# Nanobody substitutions against a DUF1398 protein

An arginine stood out in the binding site on the target, a DUF1398 domain-containing protein from Hyphomicrobiales: it met both an aromatic ring and an acidic side chain from CDR3 of the starting nanobody. All structures and outcomes here were computed, and none was tested in the laboratory.

Target sequence: MNTATIAECMTASFADTPFPLVVQKLAGAGVVSYRTDLMALRNTYYDGGSESFDERVPLADAPAIAATFDAGGVAETVKAIQRREIGYAEFLRRIMAAGCASYEVFFGGRKAVYVGRDGNAYVEPFPAAKT

Starting nanobody: EVQLLESGGGLVQPGGSLRLSCAASGRTFDTYFMGWFRQAPGKGREFVATIMWREGYAYYGDSVKGRFTISRDNSKNTAYLQMNSLRAEDTAVYYCAAAENYGFIPTEPSDYAYWGQGTQVTVSS

In silico complex, binder last:
Amino acid sequence: MNTATIAECMTASFADTPFPLVVQKLAGAGVVSYRTDLMALRNTYYDGGSESFDERVPLADAPAIAATFDAGGVAETVKAIQRREIGYAEFLRRIMAAGCASYEVFFGGRKAVYVGRDGNAYVEPFPAAKT
Amino acid sequence: EVQLLESGGGLVQPGGSLRLSCAASGRTFDTYFMGWFRQAPGKGREFVATIMWREGYAYYGDSVKGRFTISRDNSKNTAYLQMNSLRAEDTAVYYCAAAENYGFIPTEPSDYAYWGQGTQVTVSS
């Protein structure tokens, strides 16, 4: 994996670069999935083999993660950032307040999975066309 | 929810140019990409180009890179495809499409939720 490009993608995310552009750059760096651990404020990036790369998520004044997982609150926050109503730092704060402990983005599976402290989850598909 | 209407198709000689338009109406605030696909007789829909609606970043299929330019005018809810240096193999029905997907650059027909009816482009000597 190109770890310099991955580090640039973290900087770009906090500069509110649109998520599809960040994903494209990460895929070009060899990333096939990544996990954001909001309890540790750490990202782990995986290639298609046995390589991984860790980096810190530079979120200042991170809120407490709520004990219960509010899937509706996570879904609303996803819509807000997609509509460019909020930035990436605020996105992270809102999902933490909604009880999200971690999330994982899967490029091959084209989805993100948000998980709470209690193991409840919200799956955000990167959807195919409506039928 | 979103309605798309293509225009600007027609007959053109090889080496010529044509400009397609796609007017969008309805609930467009969740449209993140506007794209063009084409379908020659007996074939599937081929990705031509897509543009990030708000940001204006454009992506092209390999067969059209350097010859076609996608653009948009957000004030008119309209996307454009400028087609230059046209070849016989560009002959197809061209479809405008809109994606509500914000996760990945949508290069497959299955990534697009809304479709126009198509406009014929014929490149003939």
């Amino acid at each position: 994996m190109n770890t310099a490009t991955i580090a640039e993608c973290m900087t770009a995310s906090f500069a509110d670069t649109p998520f599809p552009l960040v994903v494209q750059k990460l895929a070009g760096a060899g990333v096939v999935s990544y996990r954001t651990d909001l309890m540790a404020l750490r990202n782990t990036y995986y290639d298609g083999g046995s390589e991984s790369f860790d980096e810190r998520v530079p979120l200042a004044d991170a809120p407490a993660i709520a004990a219960t997982f509010d899937a509706g609150g996570v879904a609303e926050t996803v819509k807000a950032i997609q509509r460019r109503e909020i930035g990436y730092a605020e996105f992270l704060r809102r999902i933490m307040a909604a009880g999200c402990a971690s999330y994982e983005v899967f490029f091959g599976g084209r989805k993100a999975v948000y998980v709470g402290r209690d193991g409840n989850a919200y799956v955000e598909p990167f959807p195919a066309a409506k039928t | 929810e979103v309605q798309l209407l293509e225009s600007g198709g027609g007959l053109v000689q090889p080496g010529g140019s044509l400009r397609l338009s796609c007017a969008a109406s309805g609930r467009t605030f969740d449209t993140y990409f506007m794209g063009w696909f084409r379908q020659a007789p007996g074939k599937g829909r081929e990705f031509v180009a897509t543009i990030m609606w708000r940001e204006g970043y454009a992506y092209y299929g390999d067969s059209v890179k350097g010859r076609f330019t996608i653009s948009r005018d957000n004030s008119k809810n309209t996307a454009y495809l400028q087609m230059n240096s046209l070849r016989a193999e560009d002959t197809a029905v061209y479809y405008c499409a809109a994606a509500e997907n914000y996760g990945f650059i949508p290069t497959e027909p299955s990534d697009y939720a809304y479709w126009g009816q198509g406009t014929q482009v014929t490149v003939s000597s």

Numbering is sequential along each chain and follows no antibody scheme. Residues belong to the nanobody unless marked as the target's. Besides that arginine, target R110, the site included a nonpolar stretch at target P18 to L21 and a polar one at target Q82 to R84. Each mutant was made from and compared with the reference, the best design up to that point.

1. F29->W in CDR1 was predicted to be tolerated, and the starting design remained the reference. F29 had only grazed target R83, and the tryptophan found no lasting partner. A salt bridge from D30 to target R83 was among the contacts lost, at no evident net cost.

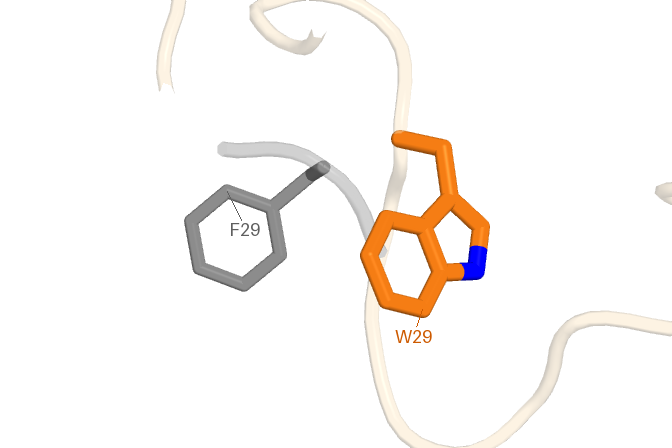
F29->W, with the old binder overlaid on the new pose and no target residue near enough to draw; close-ups show old side chains in gray, new ones in orange and target residues in blue. Throughout, dashed lines are the polar contacts of just the one model drawn; the description keeps to bonds found in a majority of the models.

2. G103->W in CDR3 raised predicted affinity sharply, and this mutant became the reference. Glycine had made only glancing contact with target F19, P20, V23 and F126. Tryptophan lay against target F19, V105, A112 and E124, and hydrogen-bonded to that glutamate. The indole probably filled a largely nonpolar space that glycine had left empty, while also offering a hydrogen-bond donor.

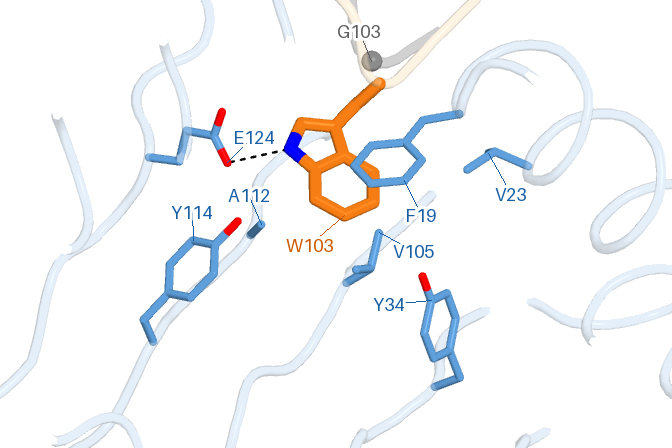
G103->W among target F19, V105, A112, Y114 and E124.

3. E108->R with S110->D, both in CDR3, left predicted affinity about level, and neither was kept. E108 had lacked a stable partner, whereas R108 rested against target R110, where repulsion between like charges may have offset the added contact. D110 touched target A129, in place of the serine's backbone hydrogen bond to that residue.

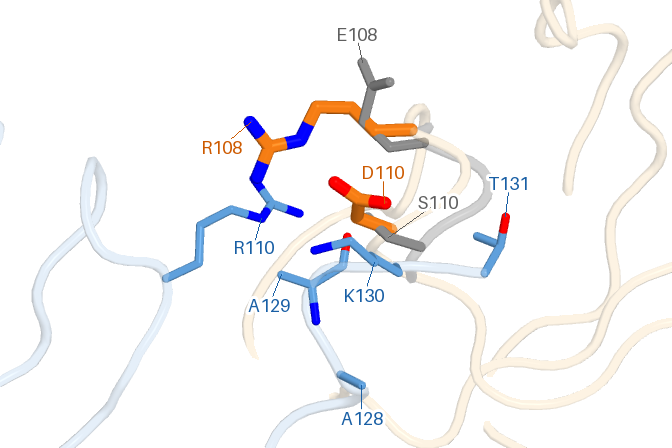
E108->R and S110->D with target R110, A128, A129 and K130.

4. Y32->S in CDR1 with M52->N in CDR2 was predicted to be severely damaging and was discarded. Y32 had contacted target P20, Q82 and R84, while M52 had covered target P18, P20 and L21. The mutant could not be placed reliably, so its contacts were unknown. Smaller, polar side chains plausibly suited the nonpolar stretch poorly, but the two effects could not be separated.

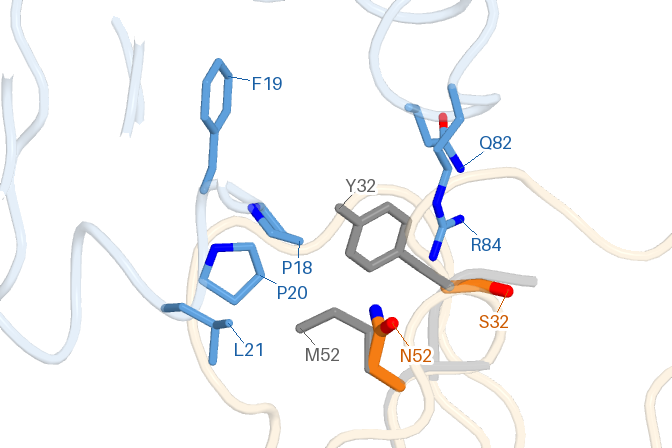
Y32->S and M52->N, overlaid on the earlier design's pose, with target P18, P20, L21, Q82 and R84.

5. R54->F with Y59->F, both in CDR2, underperformed in silico and was dropped. R54 had hydrogen-bonded to the backbone of target R83, despite lying beside the like charge of target R84. F54 leaned on both arginines without that bond, while position 59 still touched target L21. Hydrogen bonds from Y102 to target E124 and from S110 to target A129 also disappeared. Lost polar contacts may have contributed, though neither substitution was tried alone.

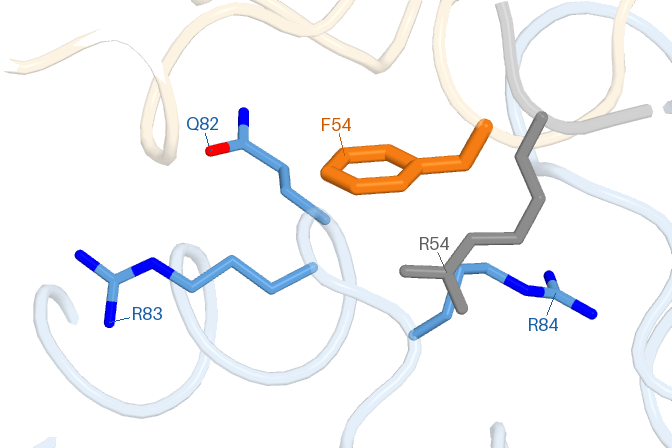
R54->F beside target Q82, R83 and R84.

6. E108->R alone was predicted to be harmless but no improvement, so the reference stood. Arginine again reached target R110, which the glutamate had not. I105 gained a backbone hydrogen bond to the same residue, while R54 and S110 lost their bonds to the target backbone. Gains and losses appeared to balance.

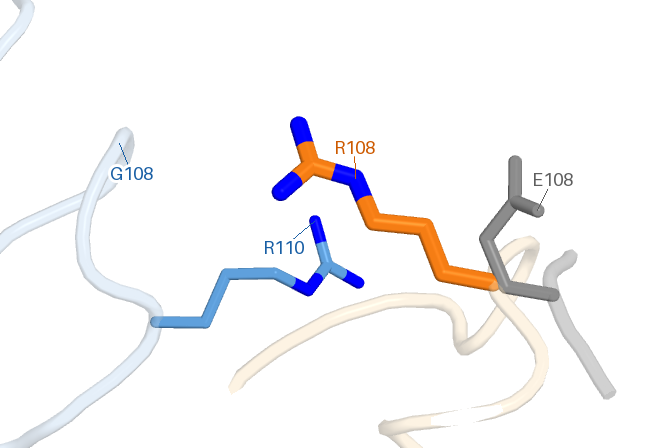
E108->R near target G108 and R110.

7. R27->K in CDR1 performed about like the reference in silico and was not retained. The arginine had sat near the like charge of target R83, and the lysine made no persistent contact. Relieving that apparent repulsion brought no net benefit, suggesting a peripheral position.

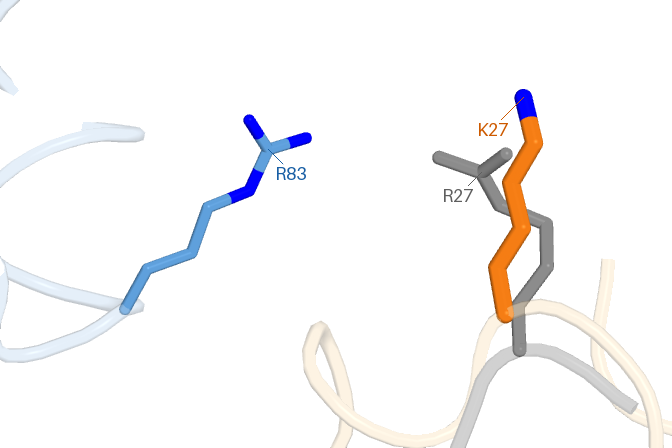
R27->K with target R83.

8. With E55->D in CDR2, predicted affinity fell, so glutamate stayed. Both acids touched target P18 and formed a salt bridge with target R84. In the mutant, however, Y32 lost target P20 and R84, and M52 lost target L21, although R54 and Y57 gained contacts. Holding the bridge with a shorter side chain may have shifted the surrounding loops.

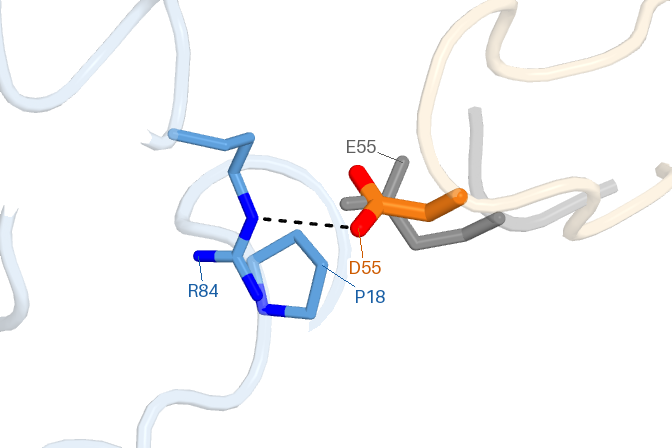
E55->D with target P18 and R84.

9. F104->P with D111->N, both in CDR3, underperformed by a wide margin in silico and was rejected. F104 had rested on target R110 and F126, and D111 had formed a salt bridge with that arginine. No dependable model of the complex emerged. Removing the aromatic ring, constraining the backbone with proline and neutralizing the charge were all possible causes.

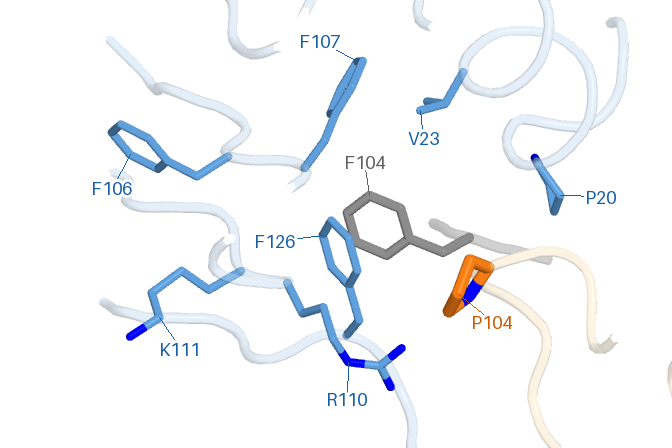
F104->P with target V23, F107, R110, K111 and F126.

10. E108->R with D111->E was predicted to be advantageous, and both entered the reference. R108 lay against target R110, and E111 preserved the salt bridge to it. W103 added contact with target Y103 and a hydrogen bond to target Y114, while T31 replaced F29 and D30 at target R83. Because E108->R alone had been neutral, the longer acid likely made the difference, at least alongside R108, perhaps by letting CDR3 settle differently.

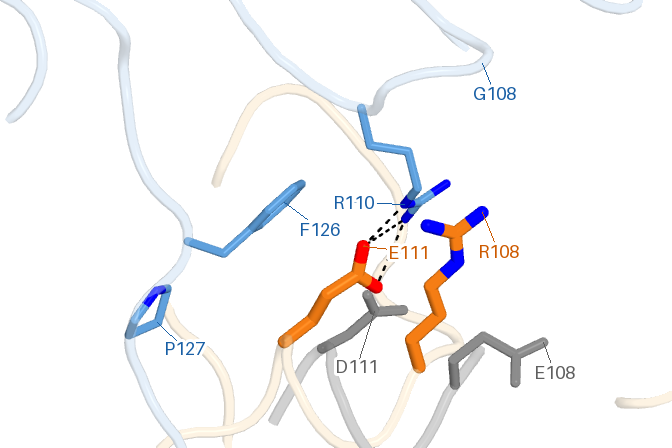
E108->R and D111->E with target G108, R110, F126 and P127.

11. N101->F with E111->D, both in CDR3, was predicted to be harmful and was set aside. N101 had touched target P20 and made a backbone hydrogen bond to target Q82, whereas F101 lay against target V78, Q82 and E124. D111 kept the salt bridge, but W103 lost its bond to target Y114. This fitted a preference for glutamate at 111, although the phenylalanine may have shared responsibility.

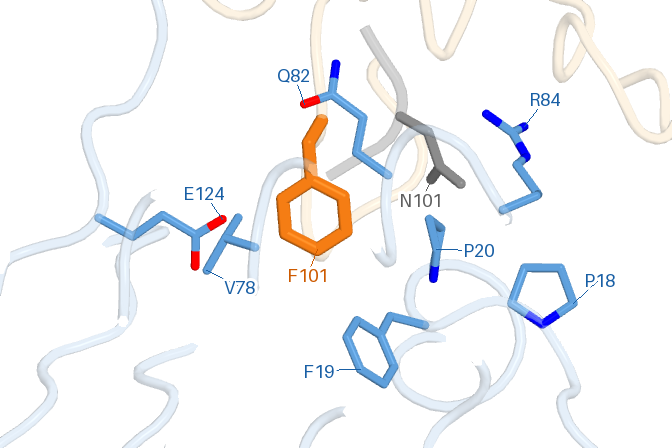
N101->F among target P20, V78, Q82 and E124.

12. Y57->M in CDR2 lowered predicted affinity, and tyrosine was retained. Both side chains contacted target L21, so the local contacts did not explain the drop. Farther away, T31 left target R83 and W103 lost its hydrogen bond to target Y114, hinting at a shift in the overall fit.

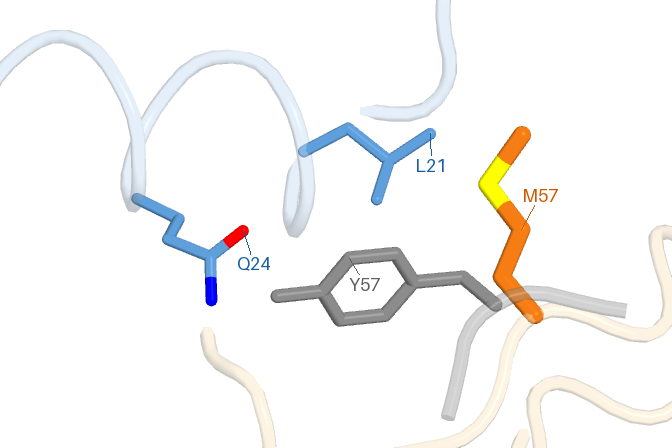
Y57->M beside target L21 and Q24.

13. Y102->F with F104->Y, both in CDR3, was predicted to be damaging and was not carried forward. Position 102 moved from target E124 to target F19, V78, I81 and Q82. F104 had nestled among target V23, V105, F107, R110 and K111, but Y104 kept only the arginine. An added hydroxyl may have fitted that mostly nonpolar space badly, though the change at 102 could also have mattered.

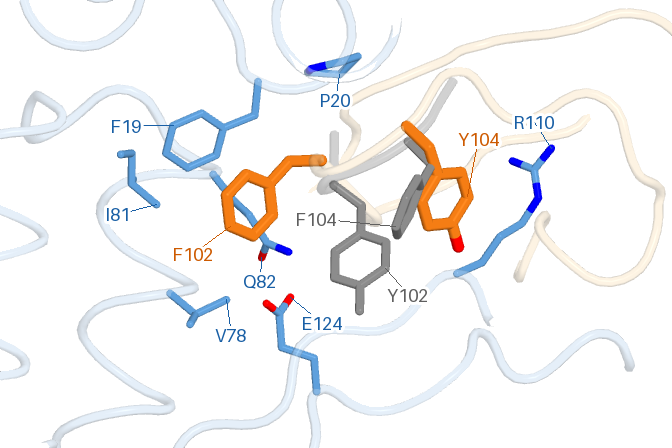
Y102->F and F104->Y with target F19, V78, I81, Q82, R110 and E124.

14. S110->N in CDR3 was predicted to be tolerated, leaving the reference unchanged. Serine and asparagine each merely brushed target P127, and no other contact changed, as expected for a position at the rim.

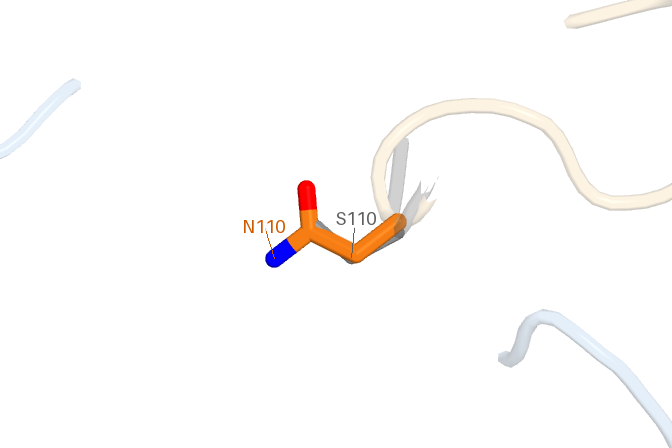
S110->N, with no target residue near enough to draw.

15. R108->D with E111->V underperformed in silico and was not adopted. D108 had no stable contact, and V111 touched target P127 instead of forming a salt bridge, so neither position still engaged target R110. W103 also lost its bond to target Y114, and F104 its contact with target V105. The missing charge pair was a plausible cause, but the substitutions were not separated.

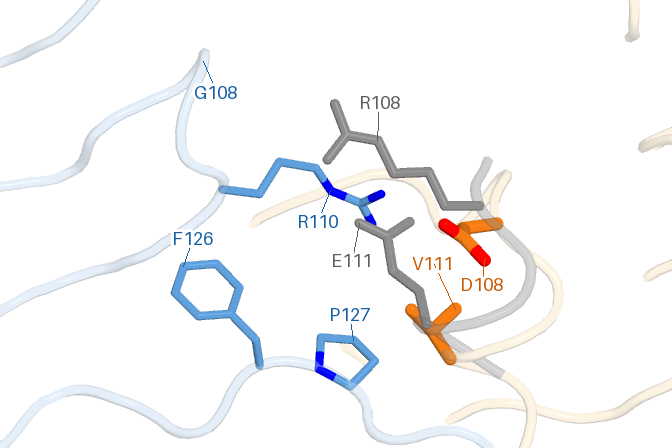
R108->D and E111->V with target G108, R110, F126 and P127.

The best design overall was mutant 10, carrying G103->W, E108->R and D111->E. It far outperformed the starting nanobody in silico, and its interface was modelled with moderate confidence.

Final nanobody: EVQLLESGGGLVQPGGSLRLSCAASGRTFDTYFMGWFRQAPGKGREFVATIMWREGYAYYGDSVKGRFTISRDNSKNTAYLQMNSLRAEDTAVYYCAAAENYWFIPTRPSEYAYWGQGTQVTVSS

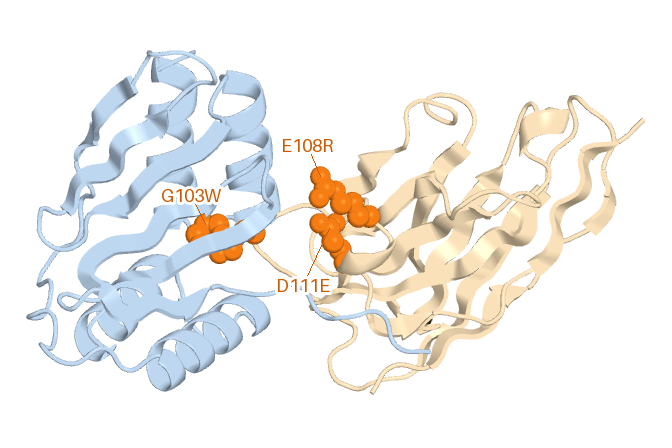
The whole final complex, with the target in pale blue, the nanobody in pale orange and the substituted side chains W103, R108 and E111 as orange spheres.

Above all, the predictions favored tryptophan at 103, which lay against target F19, Y103, V105 and A112 and hydrogen-bonded to target Y114 and E124. They also favored glutamate over aspartate for the salt bridges, from position 55 to target R84 and, alongside R108, from position 111 to target R110. Tyrosine was preferred to methionine at 57, over target L21.

Paired substitutions gave less direct support for phenylalanine at 104, methionine at 52 over the target's nonpolar stretch, and keeping Y32, R54, N101 and Y102. Positions 27, 29 and 110 accepted the changes tried without benefit. The predictions argued against shortening or neutralizing the bridging acids, putting proline or a hydroxyl at 104, and trading the bulky side chains at 32 and 52 for small polar ones.